The target was a bacterial DNA-binding transcriptional regulator. The site was a mostly helical surface that combined a cluster of threonines with aromatic and basic side chains.

Target sequence: MSVRLKTRFASNESFSPRNEKEKALVRAFLKLKNEKEVANFVRDLMTLPEIEEFANRLEIAILLLEGGSYQRIAKKIGVSTTTVTRVAHWLYKGCGGYQKVLKG

Starting 66-residue minibinder: MTIKELLTKLAKEFAKKKGIHPLIVNVAIEDSGVTESNFDEFLDGIIDLYEFFKGDEDFQDLVANQ

Predicted complex (target, then binder):
């Protein structure tokens, strides 16, 4: 596939699933009706280390919104500053996903 | 040396020539990975990240302490 994209993601731009498999993944989440069903699908879909990693990313975003510094957050959670910096980028300049779930 | 290792080295040399801290390259790799097919787009992404973090005091403090 020949792709000449200057930027895959722009500030405040929505993510478009790239193929039918990614679209199906997104739509699968829409079929879940309550916390129990979401938790079951998360456990089915993800390994326990993946669940922990993604939960850490959400906590990083929470701490950033509370005013925490990158260095302090990395030390507190026990993750790399690379991970904290990436979460900060997507929180402030991503597709709005973190903001939607954390401000709602 | 793997292709991924070579591309990472080239990206860090690119960053160094432009005064971009290597943490930015690490963030870009964690975000999308680096491949032969995405390399030009990946380098553009490094510049975009640099421009975003250039005005970010927490990031600037972080890299100043390293």
């Amino acid at each position: 596939m020949s792709v000449r994209l200057k930027t895959r993601f722009a500030s405040n731009e929505s993510f478009s699933p790239r193929n039918e498999k990614e679209k199906a993944l997104v739509r699968a989440f829409l079929k879940l009706k309550n916390e129990k069903e979401v938790a079951n699908f998360v456990r089915d879909l993800m390994t326990l280390p993946e669940i922990e990693e993604f939960a850490n990313r959400l906590e990083i975003a929470i701490l950033l919104l509370e005013g925490g510094s990158y260095q302090r957050i990395a030390k507190k959670i026990g993750v790399s500053t690379t991970t904290v910096t990436r979460v900060a980028h997507w929180l402030y300049k991503g597709c709005g996903g973190y903001q939607k779930v954390l401000k709602g | 040396m793997t292709i991924k290792e070579l591309l990472t080295k080239l990206a860090k040399e690119f960053a160094k020539k432009k005064g971009i801290h290597p943490l930015i390259v690490n963030v870009a790799i964690e975000d999308s990975g680096v491949t032969e097919s995405n390399f030009d787009e990946f380098l553009d992404g490094i510049i975009d990240l640099y421009e975003f973090f250039k005005g970010d005091e927490d990031f600037q403090d972080l890299v100043a302490n390293q």

None of these binders was made or assayed, and all structures and effects on binding were computed.

In the starting model, binder helix 2 laid L23, V27 and E30 against target T82, while binder D31 formed a salt bridge with target R86 and a hydrogen bond with target W90. On helix 3, binder L49, F52 and F53 gathered around target H89. Binder D56, in the following loop, joined D58, F59 and L62 of helix 4 around target Y70. All mutations were in the binder, and each design was compared with its parent, the best design up to that point.

## Design 1

The combination N26->D, E30->Q and I46->V was predicted to boost binding and became the parent. Like the glutamate before it, binder Q30 rested against target T82 and R86 and hydrogen-bonded to T83, but it also packed against T83. An amide can both donate and accept hydrogen bonds, which may suit this hydroxyl-rich patch. Binder position 26 still only grazed target T82, and position 46 stayed off the interface. The individual contributions were not separated.

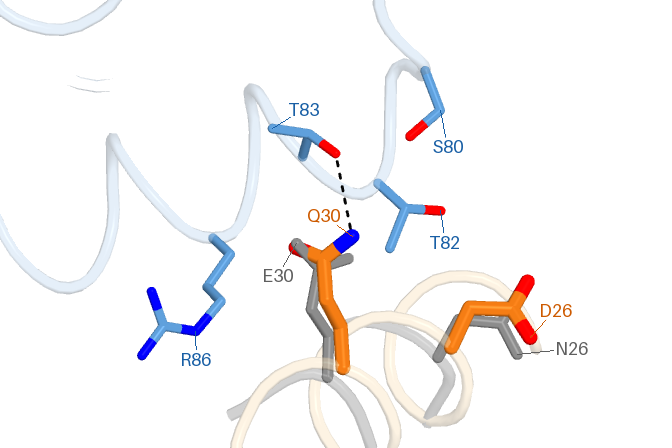
E30->Q and N26->D near target T82, T83 and R86, with old side chains in gray, new ones in orange and target residues in blue. Throughout, dashed lines are the polar contacts of just the one model drawn; some don't hold up in repeat predictions, and the text doesn't count them.

## Design 2

D31->N, F52->V and N65->D were predicted to destabilize the complex severely, leaving no reliable binding pose. Neutral asparagine could not reproduce the salt bridge from binder D31 to target R86, and valine was probably too short to replace binder F52 across target H89, Y92 and K93. Binder N65 had only brushed target Q71.

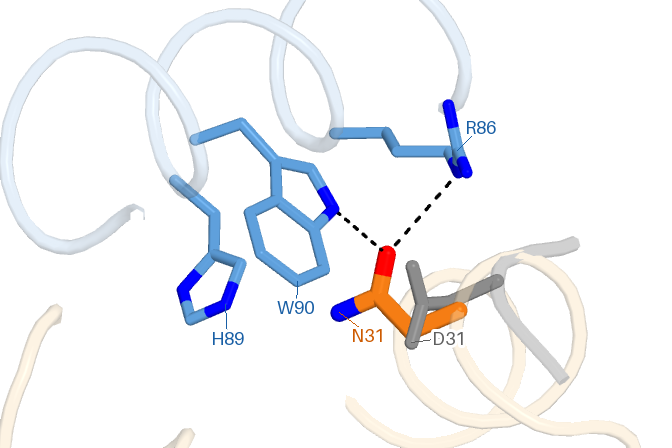
D31->N with target R86, H89 and W90.

## Design 3

Introducing D26->S, V27->I and L62->M was predicted to diminish binding sharply, and the binder could not be placed with confidence. In the parent, binder V27 sat against target T82, T85 and R86, and binder L62 against target Y70, Q71 and T81. Both replacements stayed hydrophobic, so shape may have mattered, although the charge at position 26 was lost as well.

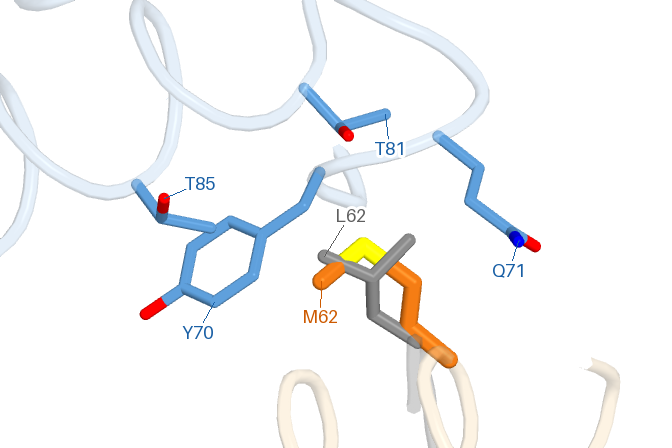
L62->M with target Y70, Q71, T81 and T85.

## Design 4

Together, D31->P, F52->R and F53->S were predicted to destabilize the complex greatly. No dependable pose emerged. Proline removed the charge partner of target R86 and may have distorted helix 2. Arginine put a positive charge near target K93, and serine lacked the ring that had touched target Y70, T85 and H89.

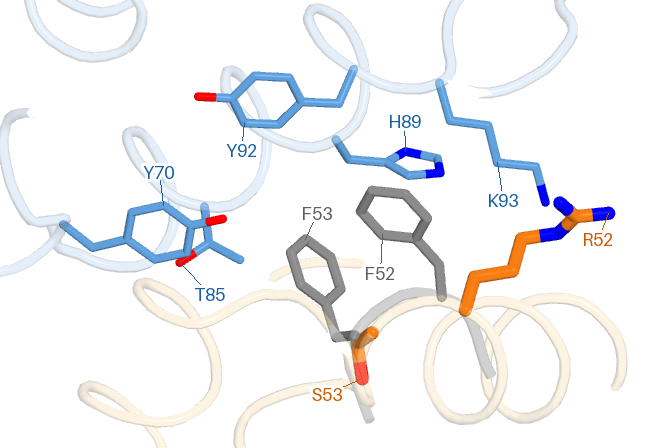
F52->R and F53->S laid onto the parent's pose, with target Y70, T85, H89, Y92 and K93.

## Design 5

The helix 4 mutations D58->F, F59->Y and L62->F were predicted to diminish binding substantially. All three parent residues had touched target Y70, and binder D58 had also formed a salt bridge with target R4. Larger aromatic side chains may have crowded the target tyrosine, but the pose was too uncertain to show this.

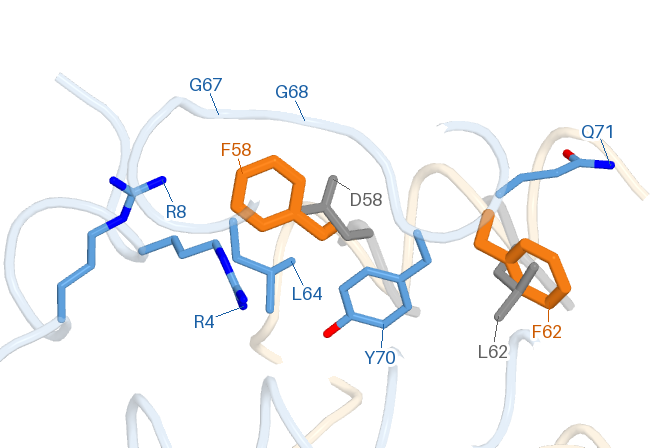
D58->F and L62->F near target R4, R8, Y70 and Q71.

## Design 6

On helix 3, L49->S, F52->Q and F53->L were predicted to destabilize the complex markedly, and no clear docking arrangement remained. The original side chains had all packed against target H89. Losing two rings and a leucine at once probably stripped much of the nonpolar cover from that histidine.

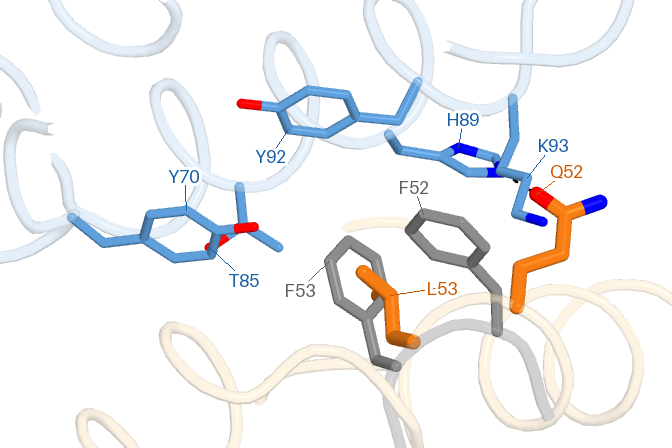
F52->Q and F53->L with target Y70, H89, Y92 and K93.

## Design 7

L23->Q, L49->N and D58->W were predicted to diminish binding steeply. Polar amides replaced the leucines that had met target T82 and H89, while tryptophan removed the charge paired with target R4. Without a trustworthy pose, the loss could not be traced to any one change.

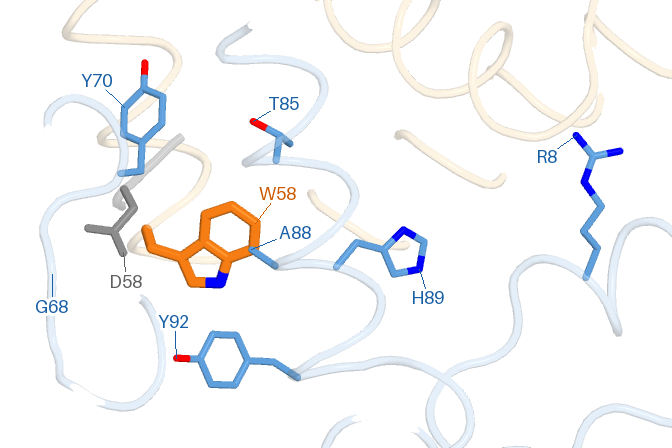
D58->W with target R8, G68, Y70 and H89.

## Design 8

This design carried D26->N, F53->A and F59->W, which were predicted to destabilize the complex severely. Its placement on the target was unresolved. Binder F53 and F59 had both leaned on target Y70 and T85, and enlarging one ring apparently did not compensate for deleting the other. The reversion at position 26 may also have contributed.

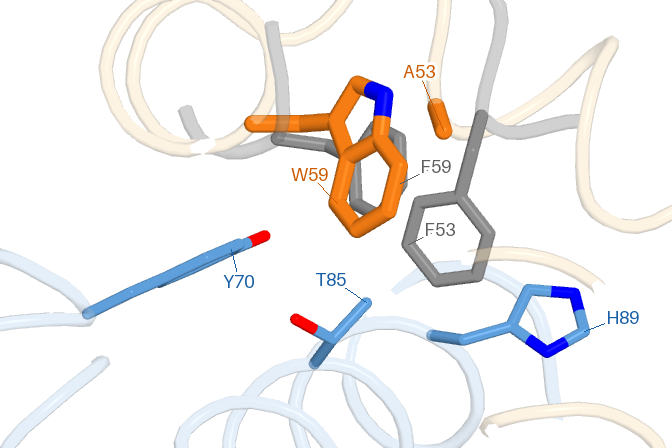
F59->W and F53->A beside target Y70, T85 and H89.

## Design 9

Combining F52->R, F59->W and L62->F was predicted to diminish binding greatly, with no credible pose. Arginine may have been repelled by target K93, which binder F52 had contacted. The two bulkier residues on helix 4 may have overfilled the space around target Y70.

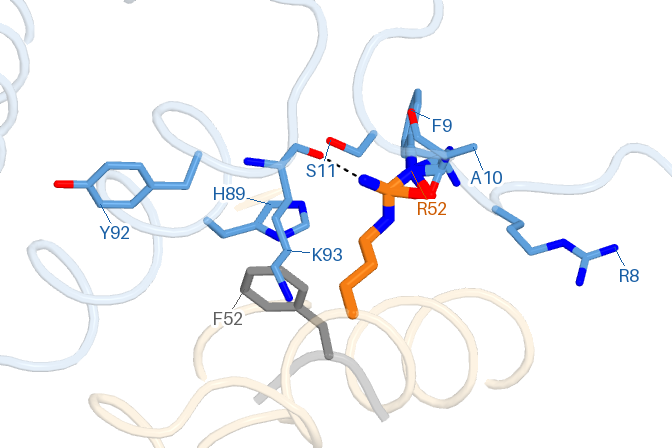
F52->R with target R8, H89, Y92 and K93.

## Design 10

The pair S32->G and D58->N was predicted to destabilize the complex. Binder N58 still touched target Y70 but lost the aspartate's salt bridge to target R4 and gained nothing in exchange. Position 32 had no stable target contact before or after, although glycine tends to weaken helices and may have loosened helix 2 next to binder D31.

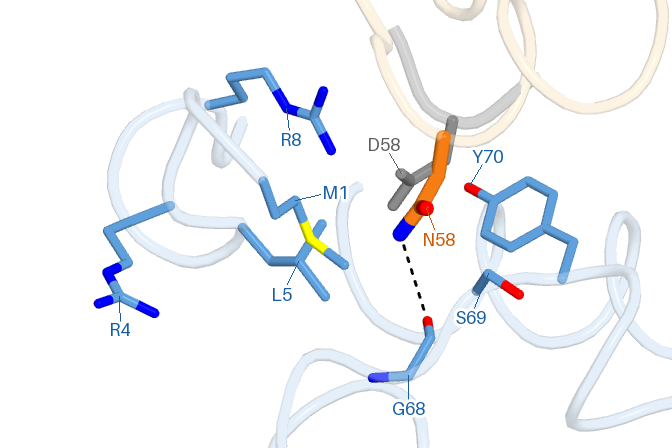
D58->N with target R4, G68, S69 and Y70.

## Design 11

Q30->S, D58->V and L62->T were predicted to diminish binding sharply, and the model settled on no convincing pose. Serine was probably too short to preserve the glutamine's contacts with target T82, T83 and R86. Valine and threonine offered less reach around target Y70, and their beta-branching is generally unfavorable in a helix.

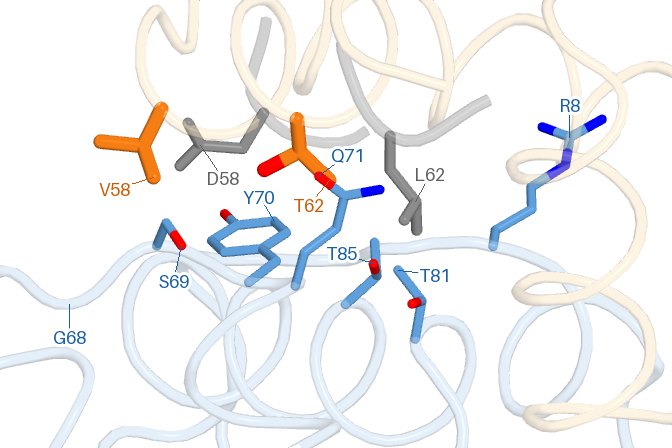
D58->V and L62->T near target S69, Y70, Q71 and T81.

## Design 12

L6->K, K17->S and D58->N were predicted to stabilize the complex, and all three were carried forward. In place of the salt bridge to target R4, binder N58 hydrogen-bonded to the backbone of target G68 and Y70 and packed against S69 and Y70. Unlike aspartate, asparagine can donate a hydrogen bond to a backbone carbonyl.

The same mutation had made no such bonds in design 10, so its value appeared to depend on the accompanying changes. Binder positions 6 and 17, on helix 1, made no persistent target contact, and any contribution from them was presumably indirect.

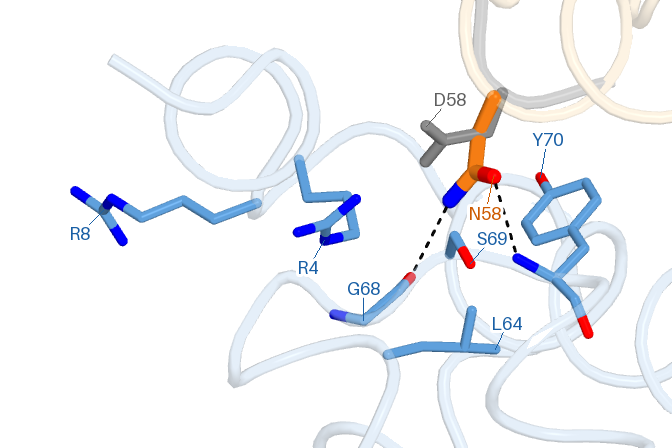
D58->N beside target R4, G68, S69 and Y70.

## Design 13

L23->Y, F53->Y and L62->I were predicted to diminish binding substantially. No reliable pose was obtained. The mutations added bulk opposite target T82, put a hydroxyl on the ring that had met target Y70, T85 and H89, and moved a branch point beside target T81. Any of these could have disturbed a close fit.

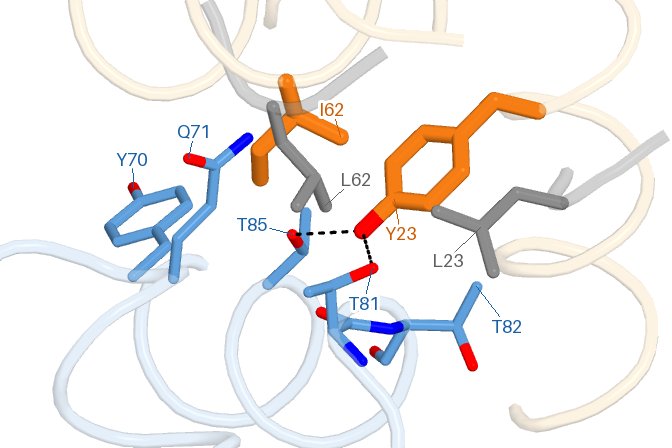
L23->Y and L62->I with target Y70, Q71, T81 and T82.

## Design 14

As a set, L49->V, F52->M and L62->V were predicted to destabilize the complex greatly, leaving its geometry uncertain. The valines shortened side chains that had reached target H89 and Y70, and methionine lacked the flat ring that had lain against target H89, Y92 and K93. Hydrophobic character alone seemed insufficient.

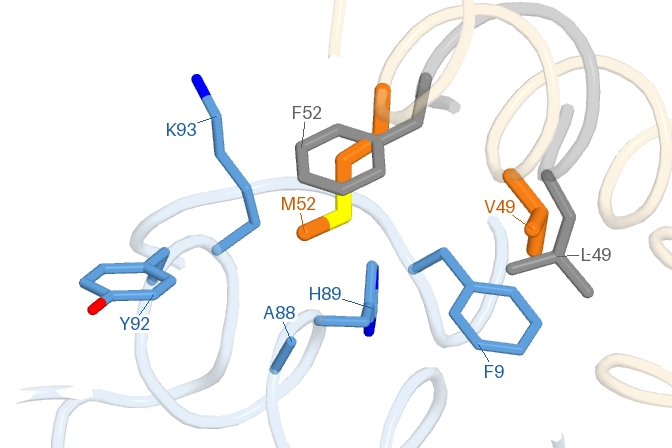
F52->M and L49->V near target H89, Y92 and K93.

## Design 15

Two helix 3 mutations, F42->V and G45->S, were predicted to boost binding, and this design became the parent. Neither position contacted the target steadily before or after, so local contacts did not explain the gain. Elsewhere, binder N65 acquired a hydrogen bond to target Q71. Altered internal packing, or the replacement of a flexible glycine, may have adjusted how the helices sat.

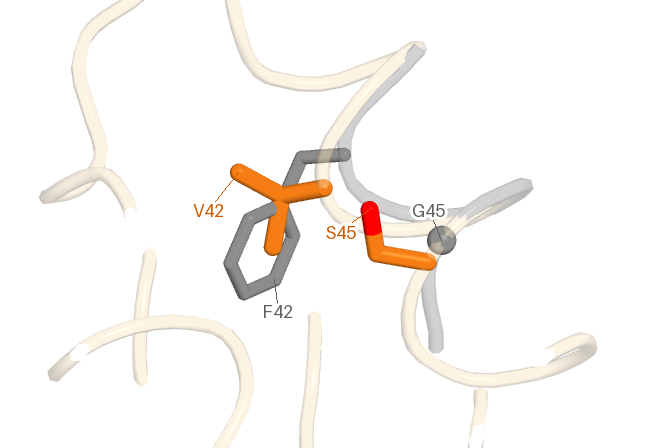
G45->S and F42->V, with no target residue close enough to be drawn.

## Design 16

D26->N, D56->N and N58->D were predicted to diminish binding markedly. Binder position 56 lost its hydrogen bond to target Y70 and now scarcely reached it. Binder D58 still packed on that tyrosine but lacked the backbone hydrogen bonds to target G68 and Y70. Position 26 kept its contact with target T82, whereas binder D31 no longer packed on target W90. The order of acid and amide at positions 56 and 58 thus appeared to matter, since their combined charge was unchanged.

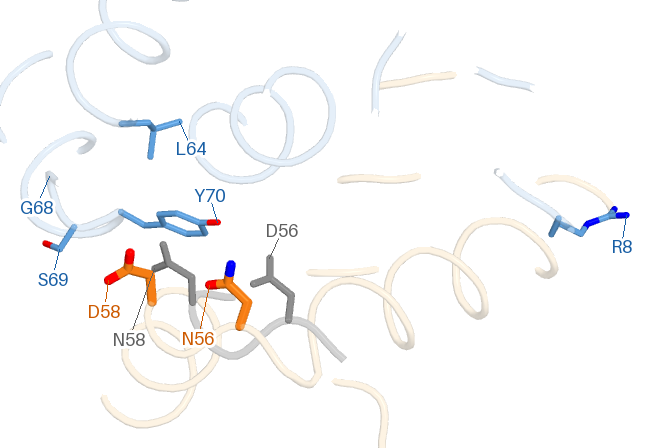
N58->D and D56->N with target G68, S69 and Y70.

## Design 17

Pairing L49->K with N58->Y was predicted to destabilize the complex severely. Binder Y58 spread over target R4 and G67 through Y70, but exchanged the backbone hydrogen bonds to G68 and Y70 for a bond to the backbone of G67. Binder K49 still touched target H89, though it brought a positive charge toward an already basic surface. Either change may have outweighed the broader contact.

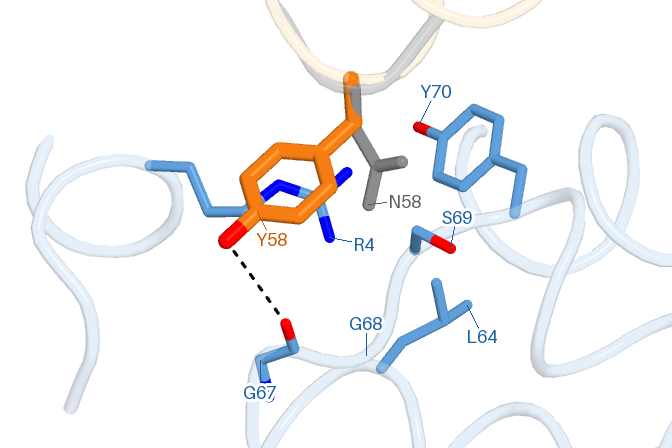
N58->Y with target R4, G67, G68, S69 and Y70.

## Design 18

Q30->E and V42->L were predicted to diminish binding. Binder E30 retained the hydrogen bond to target T83 and even added packing against it, so its contacts did not account for the decline. Position 42 remained off the interface, but the hydrogen bond from binder N65 to target Q71 disappeared. That bond had arrived together with V42, which was consistent with an indirect role for this position.

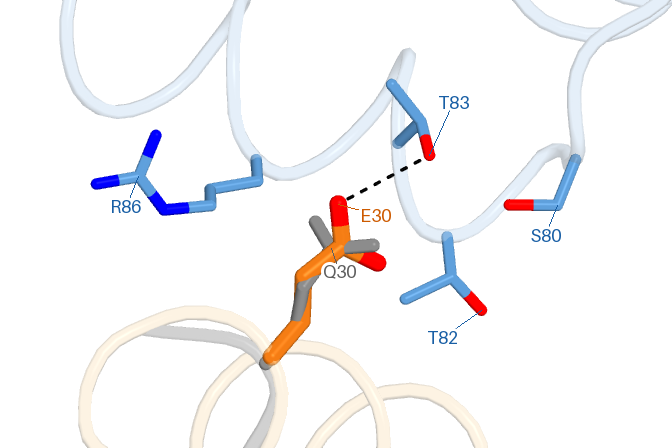
Q30->E beside target S80, T82, T83 and R86.

## Design 19

D26->Y, L49->F and N58->H were predicted to destabilize the complex greatly. Binder H58 touched target Y70 without the asparagine's backbone hydrogen bonds. Binder Y26 only skimmed target T82, while binder F49 maintained contact with target H89. Binder F53 also lost its packing on target Y70, and binder N65 its hydrogen bond to target Q71, suggesting that the larger rings had shifted the interface.

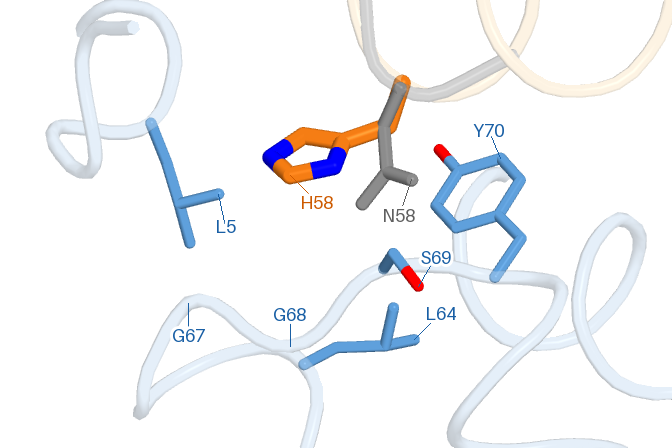
N58->H near target G67, G68, S69 and Y70.

## Best design and interface preferences

Design 15 was the best overall. Its accumulated mutations, L6->K, K17->S, N26->D, E30->Q, F42->V, G45->S, I46->V and D58->N, were predicted to boost binding greatly over the start, and its interface was modelled with confidence.

Final sequence: MTIKEKLTKLAKEFAKSKGIHPLIVDVAIQDSGVTESNFDEVLDSVIDLYEFFKGDENFQDLVANQ

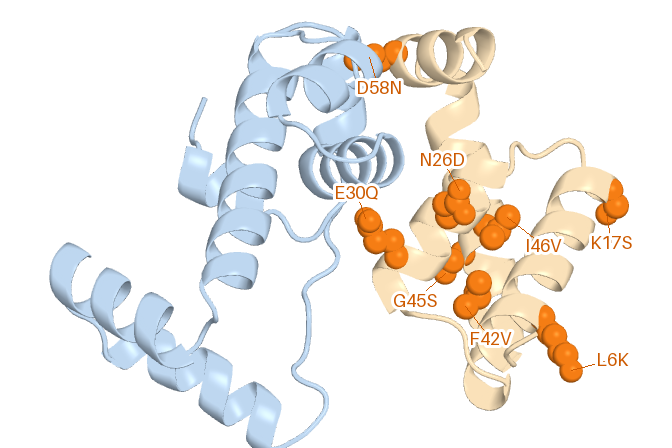
The final complex, with the target in pale blue, the binder in pale orange and side chains that differ from the start as orange spheres.

The predictions favored a binder that covered three neighboring patches, although no mutation was examined alone and the preferences at single positions remained inferences. At the target's threonine cluster and R86, they favored aliphatic L23 and V27 on the binder, with D26 against target T82, the Q30 amide bonded to target T83, and an acidic D31 engaging target R86 and W90. Around target H89, they favored a leucine at binder position 49 and phenylalanines at 52 and 53. Around target Y70, they favored nonpolar packing from binder F59 and L62, a hydrogen bond from binder D56, and a small amide at 58 able to bond to the target backbone, with binder N65 reaching target Q71 nearby.

The predictions disfavored designs that resized the hydrophobic contact residues, made them polar or positively charged, removed the acid at 31 or 56, or put a ring at 58. Every predicted gain left the hydrophobic contact residues in place and changed only polar interface residues or positions away from the target.